Scientist: This site on bacterial NADPH-dependent 7-cyano-7-deazaguanine reductase mixes nonpolar side chains, loop backbone and charges of both signs. A binder has to cover the greasy parts without stranding the polar ones.

The target sequence is: MKLHENLKALGNAGTVYCYDNPDPALLEAFPSPFSVNELNPAGAIGTIHIECPEFTCLCPLTGQPDFAKIVIDYRPDKLCVESKSLKLYLGSFRMFGEFHEAGVNRICNDLVKLLSPISLTVRGEFTPRGGIPFWPTAEYRSP

The starting minibinder, 94 residues long, is: GLSEEEIEYIYNQLYRVYLKFVLKKFQNDEDKVYEGIRILRDNQGNREGLRRKMREFLGDESEIEEYLKEKLYEKFPNPEDKKEVDRLVDEMFQ

Computed backbone of the complex, before any changes:
């Protein structure tokens, strides 16, 4: 499989990046290899850990940048998130004003809507500006 | 003059403006965008370190200085406040 010849990759070379409007339409998914028998003959249970250490958004009150490591852990059902699309999606927050808790909750809700995972958590490890670290977590488990 | 809170606000706007210029300059080079964000994150509360690294990273800062002044004039339109804004911003880019 020649991923580097994918038209999606070529299209991304000309893409205008959005930094001030979180846009879940940027997110893409692909079939989980854990749910395809040919790719998972042993029946392994897949869990995926993602760290995004350069997440940025703006304080909605002051406009100052906030910085965080976004940590995503999920157990996929049928779908996994495509990594480049996740980067674009997280980058769409860079000049967007949103509170720490709301941003983490939005990321969680957008990923759940895309993936319908068995479980998913999103933690924002925000760098403190006033000495108090704020690390909100949003957790989802399928019914 | 400007209150301590207003002076702190002025200094903190430098970070937002640097972020804007990092994104503008490197909009098609995500590795460079990430490098710029790391510089901002790692130098919170360290204006001298931030300025030194951003001068190396972005190069000529004259456009950045002008943009910061323009945005601050919108917030502090009083002529006496503008003089203090000019002094503070000029000092930032010394």
């Amino acid at each position: 499989m020649k991923l580097h010849e994918n038209l999606k990759a070529l299209g991304n070379a000309g893409t205008v990046y959005c930094y001030d409007n979180p846009d879940p339409a940027l997110l893409e998914a692909f079939p989980s290899p854990f749910s395809v028998n040919e790719l998972n003959p042993a029946g392994a249970i897949g869990t995926i850990h993602i760290e995004c250490p350069e997440f940025t958004c703006l304080c909605p009150l002051t406009g100052q940048p906030d910085f965080a490591k976004i940590v995503i852990d999920y157990r996929p059902d049928k779908l996994c998130v495509e990594s480049k699309s996740l980067k674009l999606y997280l980058g769409s927050f860079r000049m967007f004003g949103e509170f720490h808790e709301a941003g983490v909750n939005r990321i969680c809700n957008d990923l759940v809507k895309l993936l319908s995972p068995i479980s998913l958590t999103v933690r924002g490890e925000f760098t403190p500006r006033g000495g108090i670290p704020f690390w909100p977590t949003a957790e989802y488990r399928s019914p | 003059g400007l209150s301590e809170e207003e002076i702190e606000y002025i200094y903190n706007q430098l970070y937002r403006v640097y972020l804007k210029f990092v994104l503008k300059k490197f909009q098609n080079d995500e590795d460079k965008v990430y490098e710029g964000i790391r510089i901002l994150r790692d130098n919170q509360g360290n204006r001298e370190g931030l300025r030194r690294k951003m001068r190396e990273f972005l190069g000529d800062e004259s456009e950045i200085e002008e943009y910061l002044k323009e945005k601050l004039y919108e917030k502090f339109p009083n002529p006496e406040d503008k003089k203090e804004v000019d002094r503070l911003v000029d000092e930032m880019f010394q």

Colleague: Every structure and outcome here is predicted, and none is measured. The binder starts with its first helix against the target's loop from Thr62 to Pro65, and its second across the target's Glu54, Phe67 and Arg94.

Scientist: Which direction does predicted binding move with the binder mutation Asn12Tyr?

Colleague: Upward, so this becomes the running best. In the first helix, Asn12 rests against the target's Gln64, while the larger tyrosine also reaches Thr62. Covering more of that loop may outweigh the contacts lost elsewhere, with the target's Pro65 and Tyr17.

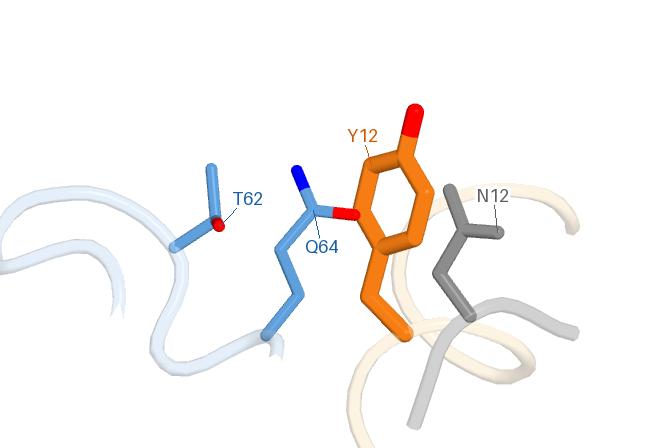
Asn12Tyr is shown with the old side chain in gray, the new one in orange, and the target's Thr62 and Gln64 in blue. Each close-up shows one of several predicted models, with close polar atoms joined by dashes; a bond that most other predictions lack is treated as absent in the text.

Scientist: If Tyr34Asp, Leu40Met and Glu63Asp are added, are they worth keeping?

Colleague: Yes, predicted binding improves, and all three carry forward. In the second helix, Tyr34 lies against the target's Glu54 and Lys87. Aspartate forms salt bridges with the target's Lys87 and Arg94, which probably repay the cost of sitting near the negative Glu54. Met40 touches the target's Phe67 as leucine does, and binder position 63 has no lasting contact.

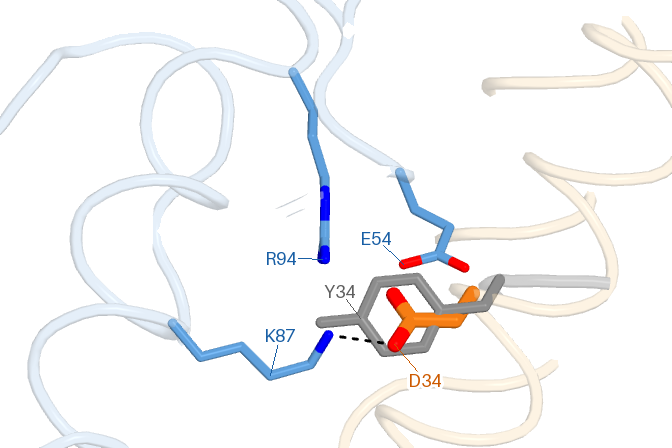
Tyr34Asp is shown with the target's Glu54, Lys87 and Arg94.

Scientist: Is this binder improved by Tyr12Leu, Arg16Thr, Asp34Tyr and Arg41His?

Colleague: It appears not; predicted binding is far worse. Position 34 loses its salt bridges, and His41 hydrogen-bonds to the target's Thr127 in place of arginine's bond to the Pro53 backbone. Leu12 still touches the target's Gln64, and Thr16 bonds to its Gly63 backbone. This step alone cannot divide the blame.

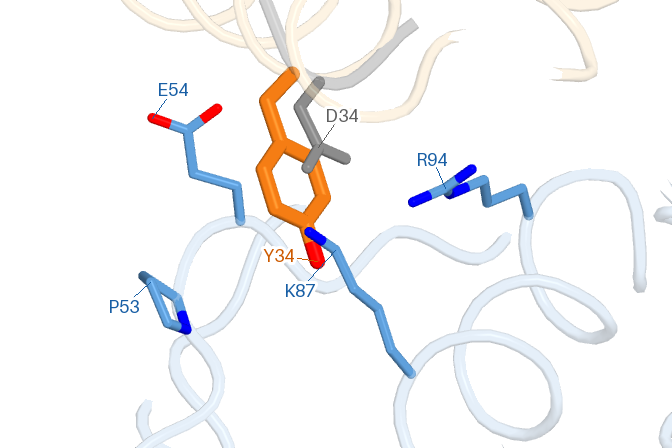
Asp34Tyr is shown with the target's Pro53, Glu54, Lys87 and Arg94.

Scientist: Tell me whether Asp34Tyr by itself improves affinity.

Colleague: No, predicted affinity drops sharply, so Asp34 stays. Tyrosine still lies against the target's Glu54 and Lys87, but cannot form salt bridges with Lys87 and Arg94. With the mutation isolated, the likely lesson is that this spot rewards negative charge over aromatic bulk.

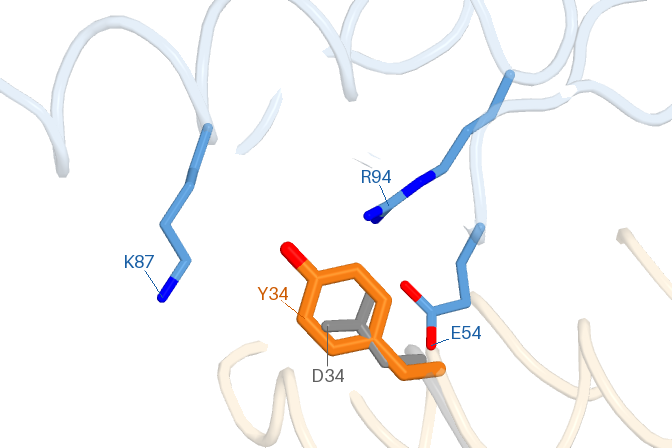
Asp34Tyr is shown beside the target's Glu54, Lys87 and Arg94.

Scientist: Which way does binding move with Ile37Met, Gln44Ser and Asp63Gly?

Colleague: Steeply downward in the prediction, with no reliable placement of the binder. In the running best, Ile37 of the second helix nestles among the target's Glu54, Thr56, Phe67 and Arg94, and loop residue Gln44 hydrogen-bonds to the target's Thr127. Flexible methionine may fit poorly and serine may fall short, but there are no trustworthy new contacts to check.

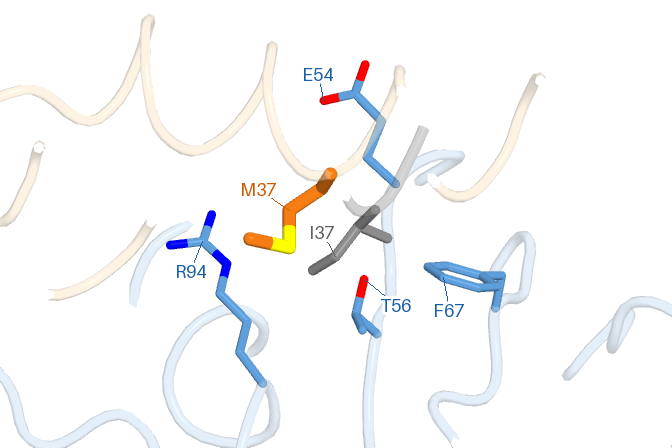
Ile37Met is shown with the target's Glu54, Thr56, Phe67 and Arg94.

Scientist: Would Arg16Lys, Ile37Met, Arg41Lys and Asn46Ser be worth adopting?

Colleague: No, predicted binding declines greatly, and the binder's position is again uncertain. Ile37Met recurs, which makes it a suspect. But this step also replaces the arginines touching the target's Gly63 and Pro53, so the cause stays open. The binder's Asn46 has no stable contact to lose.

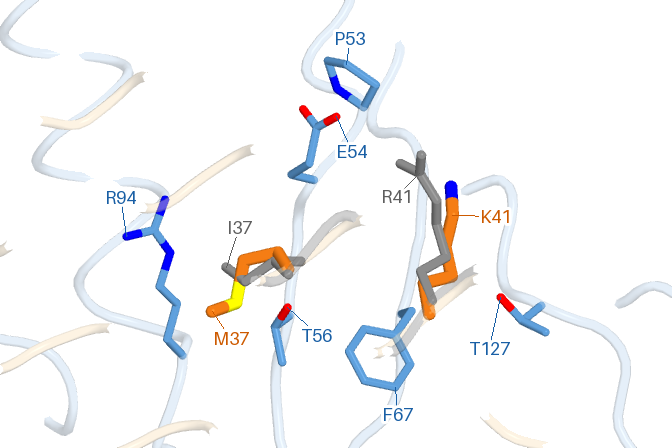
Ile37Met and Arg41Lys are shown with the target's Pro53, Glu54, Thr56, Phe67, Arg94 and Thr127.

Scientist: Is the binder improved by Arg16Val, Glu30Asp and Arg38Met?

Colleague: It appears not; modelled binding is much worse. The second helix loses the salt bridges from Glu30 to the target's Arg94 and from Arg38 to its Glu54. Aspartate keeps the charge but is probably too short, touching the target's Lys87 instead, and methionine is neutral. Val16 keeps only the target's Pro65, and the whole binder shifts.

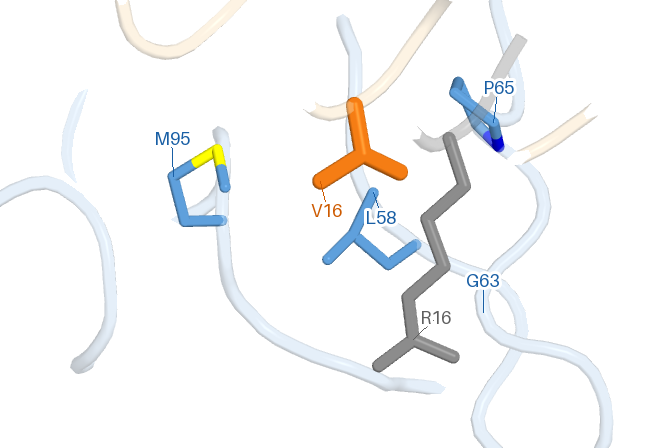
Arg16Val is shown with the target's Leu58, Gly63, Pro65 and Met95.

Scientist: Can you tell me whether Arg16Lys, Arg41Lys and Gln44Leu improve affinity?

Colleague: Predicted affinity drops a long way. Lys41 retains arginine's contacts, but Leu44, though touching the target's Phe67, Thr127 and Arg129, cannot make glutamine's hydrogen bond. Lys16 leaves the target's Gly63 and Pro65 for Met95. The missing bond may contribute, as may packing lost elsewhere against the target's Phe67 and Glu54.

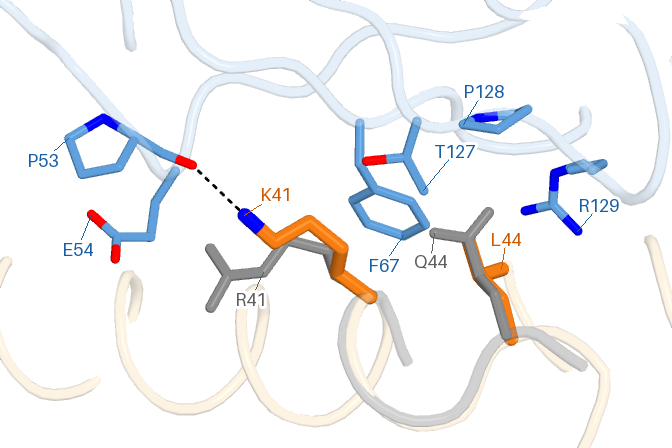
Arg41Lys and Gln44Leu are shown with the target's Pro53, Phe67, Thr127 and Arg129.

Scientist: Where does binding go with Tyr15His, Arg16His, Ile37Val and Arg38Lys?

Colleague: Nowhere much; the prediction stays about flat, and the running best stands. Val37, branched like isoleucine, keeps the target's Glu54 and Phe67, while Lys38 only grazes Glu54 and His15 loses Phe67. Gains may offset the losses: His16 hydrogen-bonds to the target's Gly63 backbone and touches its Met95, and the binder's Val33 meets the target's Arg94.

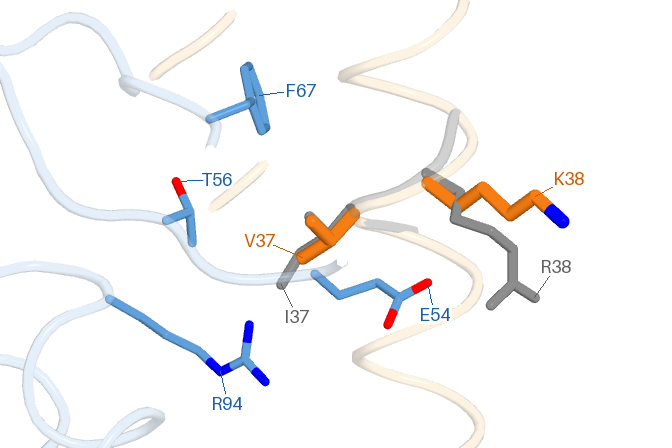
Ile37Val and Arg38Lys are shown with the target's Glu54, Thr56, Phe67 and Arg94, the old binder laid onto the new pose.

Scientist: If Tyr12Phe, Asn28Arg and Glu30Leu are adopted, are they worth keeping?

Colleague: No, computed binding declines severely. Phe12 retains the target's Gln64, and loop residue Arg28 makes a backbone hydrogen bond to the target's Tyr17. Leu30 rests against the target's Lys87 and Leu88 but cannot pair with its Arg94, so that lost salt bridge is a plausible cause.

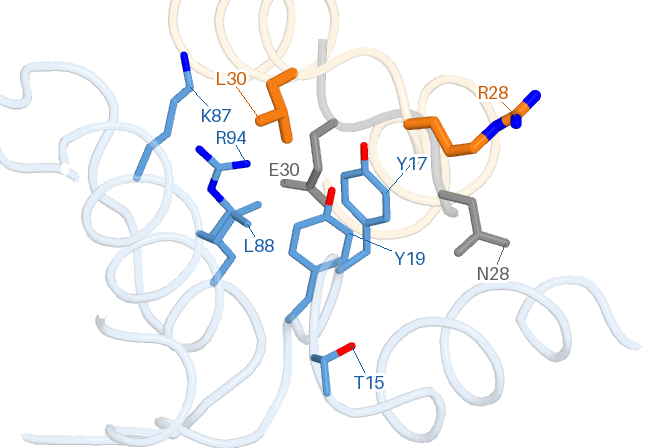
Glu30Leu and Asn28Arg are shown with the target's Tyr17, Lys87, Leu88 and Arg94.

Scientist: Do Arg38Tyr, Met40Lys and Arg41Lys improve the binder?

Colleague: It appears not; predicted binding is far worse, and no dependable arrangement emerges. Judging only from the old contacts, tyrosine forfeits the salt bridge to the target's Glu54, Lys40 puts a charge where methionine covers its Phe67, and Lys41 offers that ring a less flat face than arginine does.

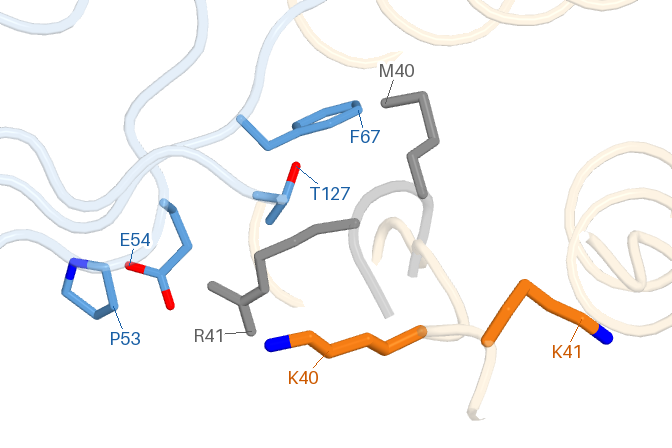
Arg41Lys and Met40Lys are shown with the target's Pro53, Glu54, Phe67 and Thr127, the variant laid onto the earlier design's pose.

Scientist: Tell me whether affinity improves with Tyr15Met, Gln27Gly and Val33Ile.

Colleague: Yes, predicted affinity improves, giving a new running best. Met15 preserves the first helix's contact with the target's Pro65 and Phe67. In the binder's loop, Gly27 makes a backbone hydrogen bond to the target's Tyr19 where glutamine has no lasting contact, perhaps because glycine bends more freely. Ile33 only brushes the target's Tyr19 and Arg94. No single mutation can claim the gain.

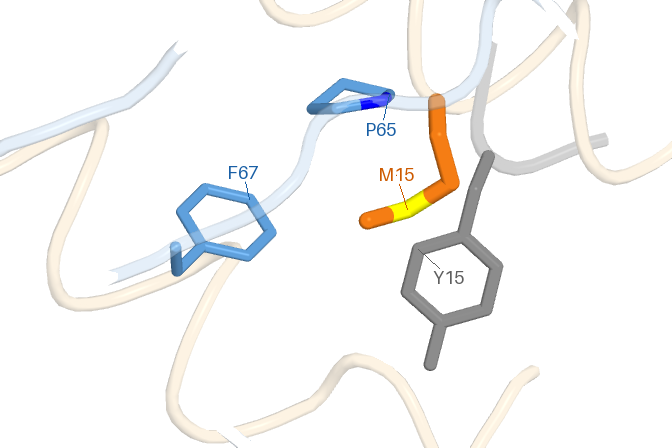
Tyr15Met is shown with the target's Pro65 and Phe67.

Scientist: Which direction does binding take with Met15Tyr, Lys20Phe and Gly27Gln?

Colleague: It stays about level in the prediction, so the running best is unchanged. Gln27 loses the bond to the target's Tyr19, Tyr15 keeps the target's Pro65 but not Phe67, and Phe20 trades the target's Leu7 for a faint touch on Met95. The contacts don't explain why this costs so little.

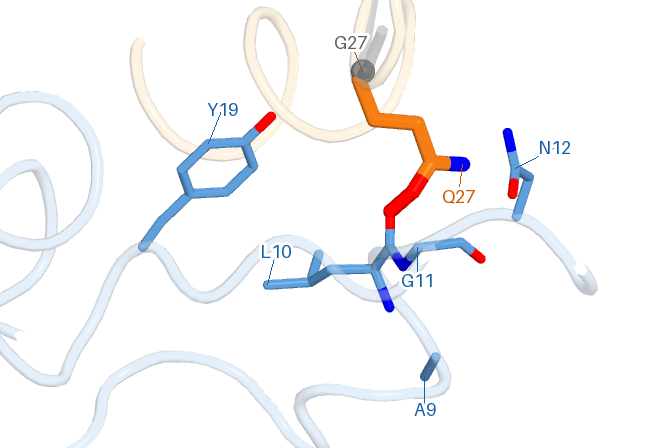
Gly27Gln is shown with the target's Ala9, Leu10, Gly11, Asn12 and Tyr19.

Scientist: Would Tyr12Asn, Arg16Lys, Gly27Glu and Ile33Met be worth keeping?

Colleague: No, predicted binding declines. Asn12 hydrogen-bonds to the target's Gln64 but gives up Thr62, and Glu27 loses the backbone bond to the target's Tyr19. Lys16 settles against the target's Met95, and Met33 against its Tyr19 and Arg94. The first step suggests that losing the binder's Tyr12 is part of the cost.

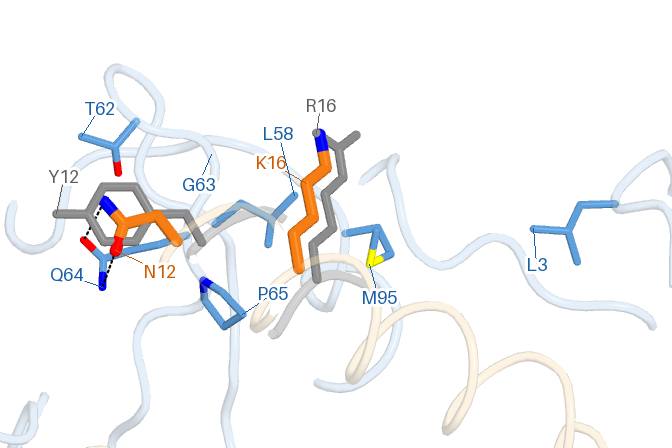
Arg16Lys and Tyr12Asn are shown with the target's Thr62, Gly63, Gln64, Pro65 and Met95.

Scientist: Is the binder improved by Gln13Glu, Glu30Asp and Arg41Phe?

Colleague: It appears not; modelled binding worsens greatly. Asp30 again misses the target's Arg94. Phe41 still covers the target's Phe67 and Thr127, but its ring cannot hydrogen-bond to the Pro53 backbone. Either loss seems likelier to matter than position 13's loss of a glancing contact with the target's Thr62.

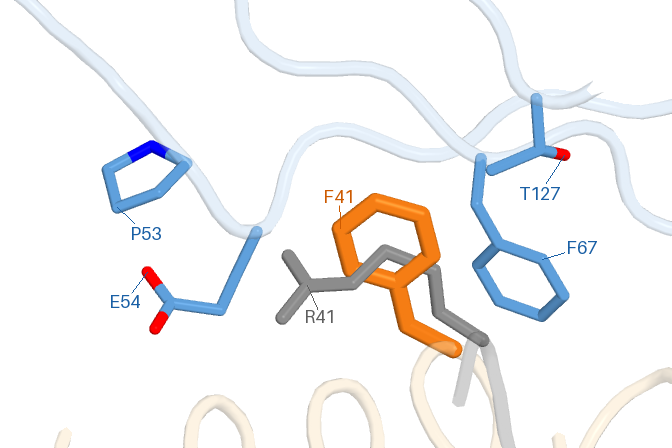
Arg41Phe is shown with the target's Pro53, Glu54, Phe67 and Thr127.

Scientist: Can you say whether Arg16Gln, Lys20Leu, Lys25Asp and Glu61Leu improve affinity?

Colleague: Yes, predicted affinity improves, and all four join the running best. Where Arg16 only skims the surface, Gln16 fits against the target's Leu58 and Met95 and hydrogen-bonds to its Gly63 backbone. Leu20 exchanges the target's Leu7 for Leu3 and Met95, and the binder's Phe21 also meets Leu3. Uncharged side chains plausibly suit this greasy patch, although Asp25 and Leu61, without stable contacts, could contribute indirectly.

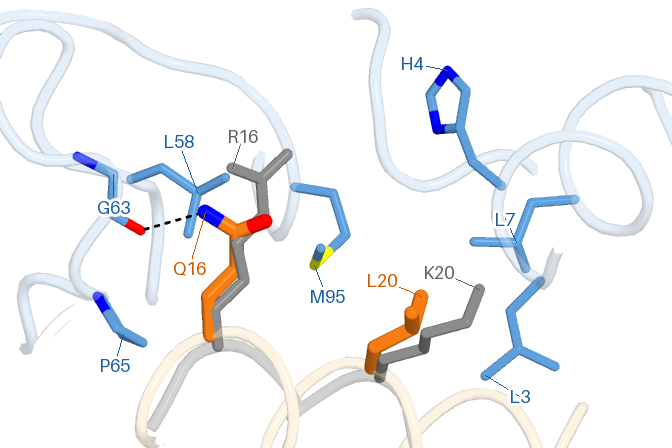
Arg16Gln and Lys20Leu are shown with the target's Leu3, Leu7, Leu58, Gly63 and Met95.

Scientist: Which way does binding move with Leu19Ser, Phe21Tyr, Gly27Asp and Arg41Tyr?

Colleague: Far downward in the prediction, and the binder cannot be placed with confidence. Leu19 of the first helix sits among the target's Thr56, Pro65 and Met95, where small, polar serine probably leaves a gap. The bonds to the target's Tyr19 and Pro53 may also suffer, but these effects cannot be separated.

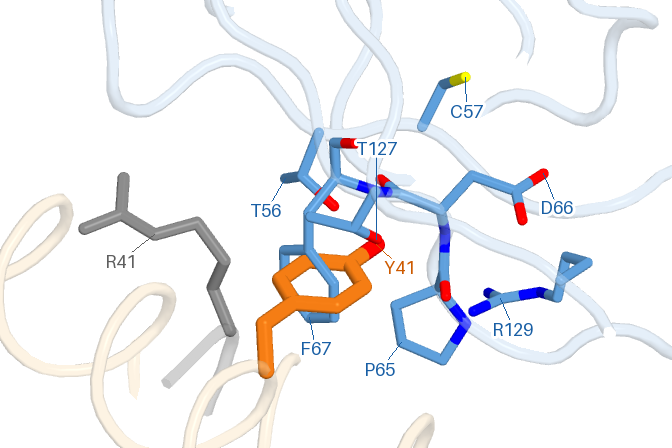
Arg41Tyr is shown with the target's Thr56, Pro65, Phe67, Thr127 and Arg129, the variant laid onto the earlier design's pose.

Scientist: Which design is best overall?

Colleague: The one carrying Asn12Tyr, Tyr15Met, Arg16Gln, Lys20Leu, Lys25Asp, Gln27Gly, Val33Ile, Tyr34Asp, Leu40Met, Glu61Leu and Glu63Asp. It is predicted to bind far better than the start, with a confidently modelled interface.

Its sequence is: GLSEEEIEYIYYQLMQVYLLFVLKDFGNDEDKIDEGIRIMRDNQGNREGLRRKMREFLGDLSDIEEYLKEKLYEKFPNPEDKKEVDRLVDEMFQ

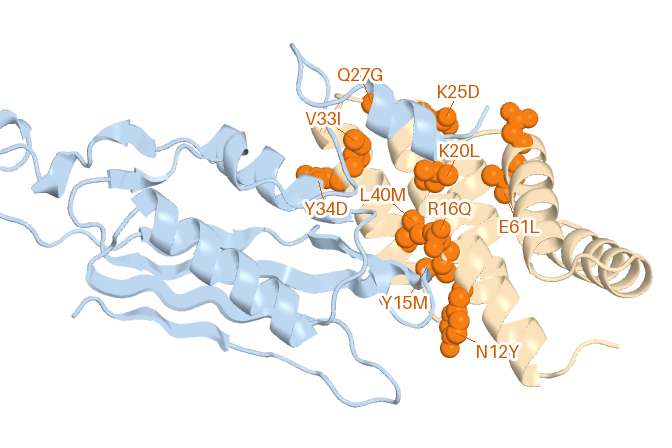
The final complex is shown with the target in pale blue, the binder in pale orange, and side chains that differ from the start as orange spheres.

Scientist: What does this target want from a binder?

Colleague: The predictions favor a first helix that covers the target's Leu3, Pro65 and Met95 with nonpolar side chains, here Met15, Leu19, Leu20, Phe21 and Leu23, while Gln13 and Gln16 bond to the target's loop backbone. Tyrosine beats asparagine at binder position 12 in a direct comparison.

On the second helix they favor acids facing the target's Lys87 and Arg94: aspartate at 34, also supported directly, and the longer glutamate at 30. Around the target's Phe67 they favor a branched nonpolar residue at 37, a nonpolar one at 40, and Arg41 and Gln44, which combine packing with hydrogen bonds.

They disfavor tyrosine at 34. Less certainly, because these mutations come in groups, they argue against shortening or neutralizing Glu30, methionine at 37, polar residues at 19 or 40, and replacing Arg41 or Gln44.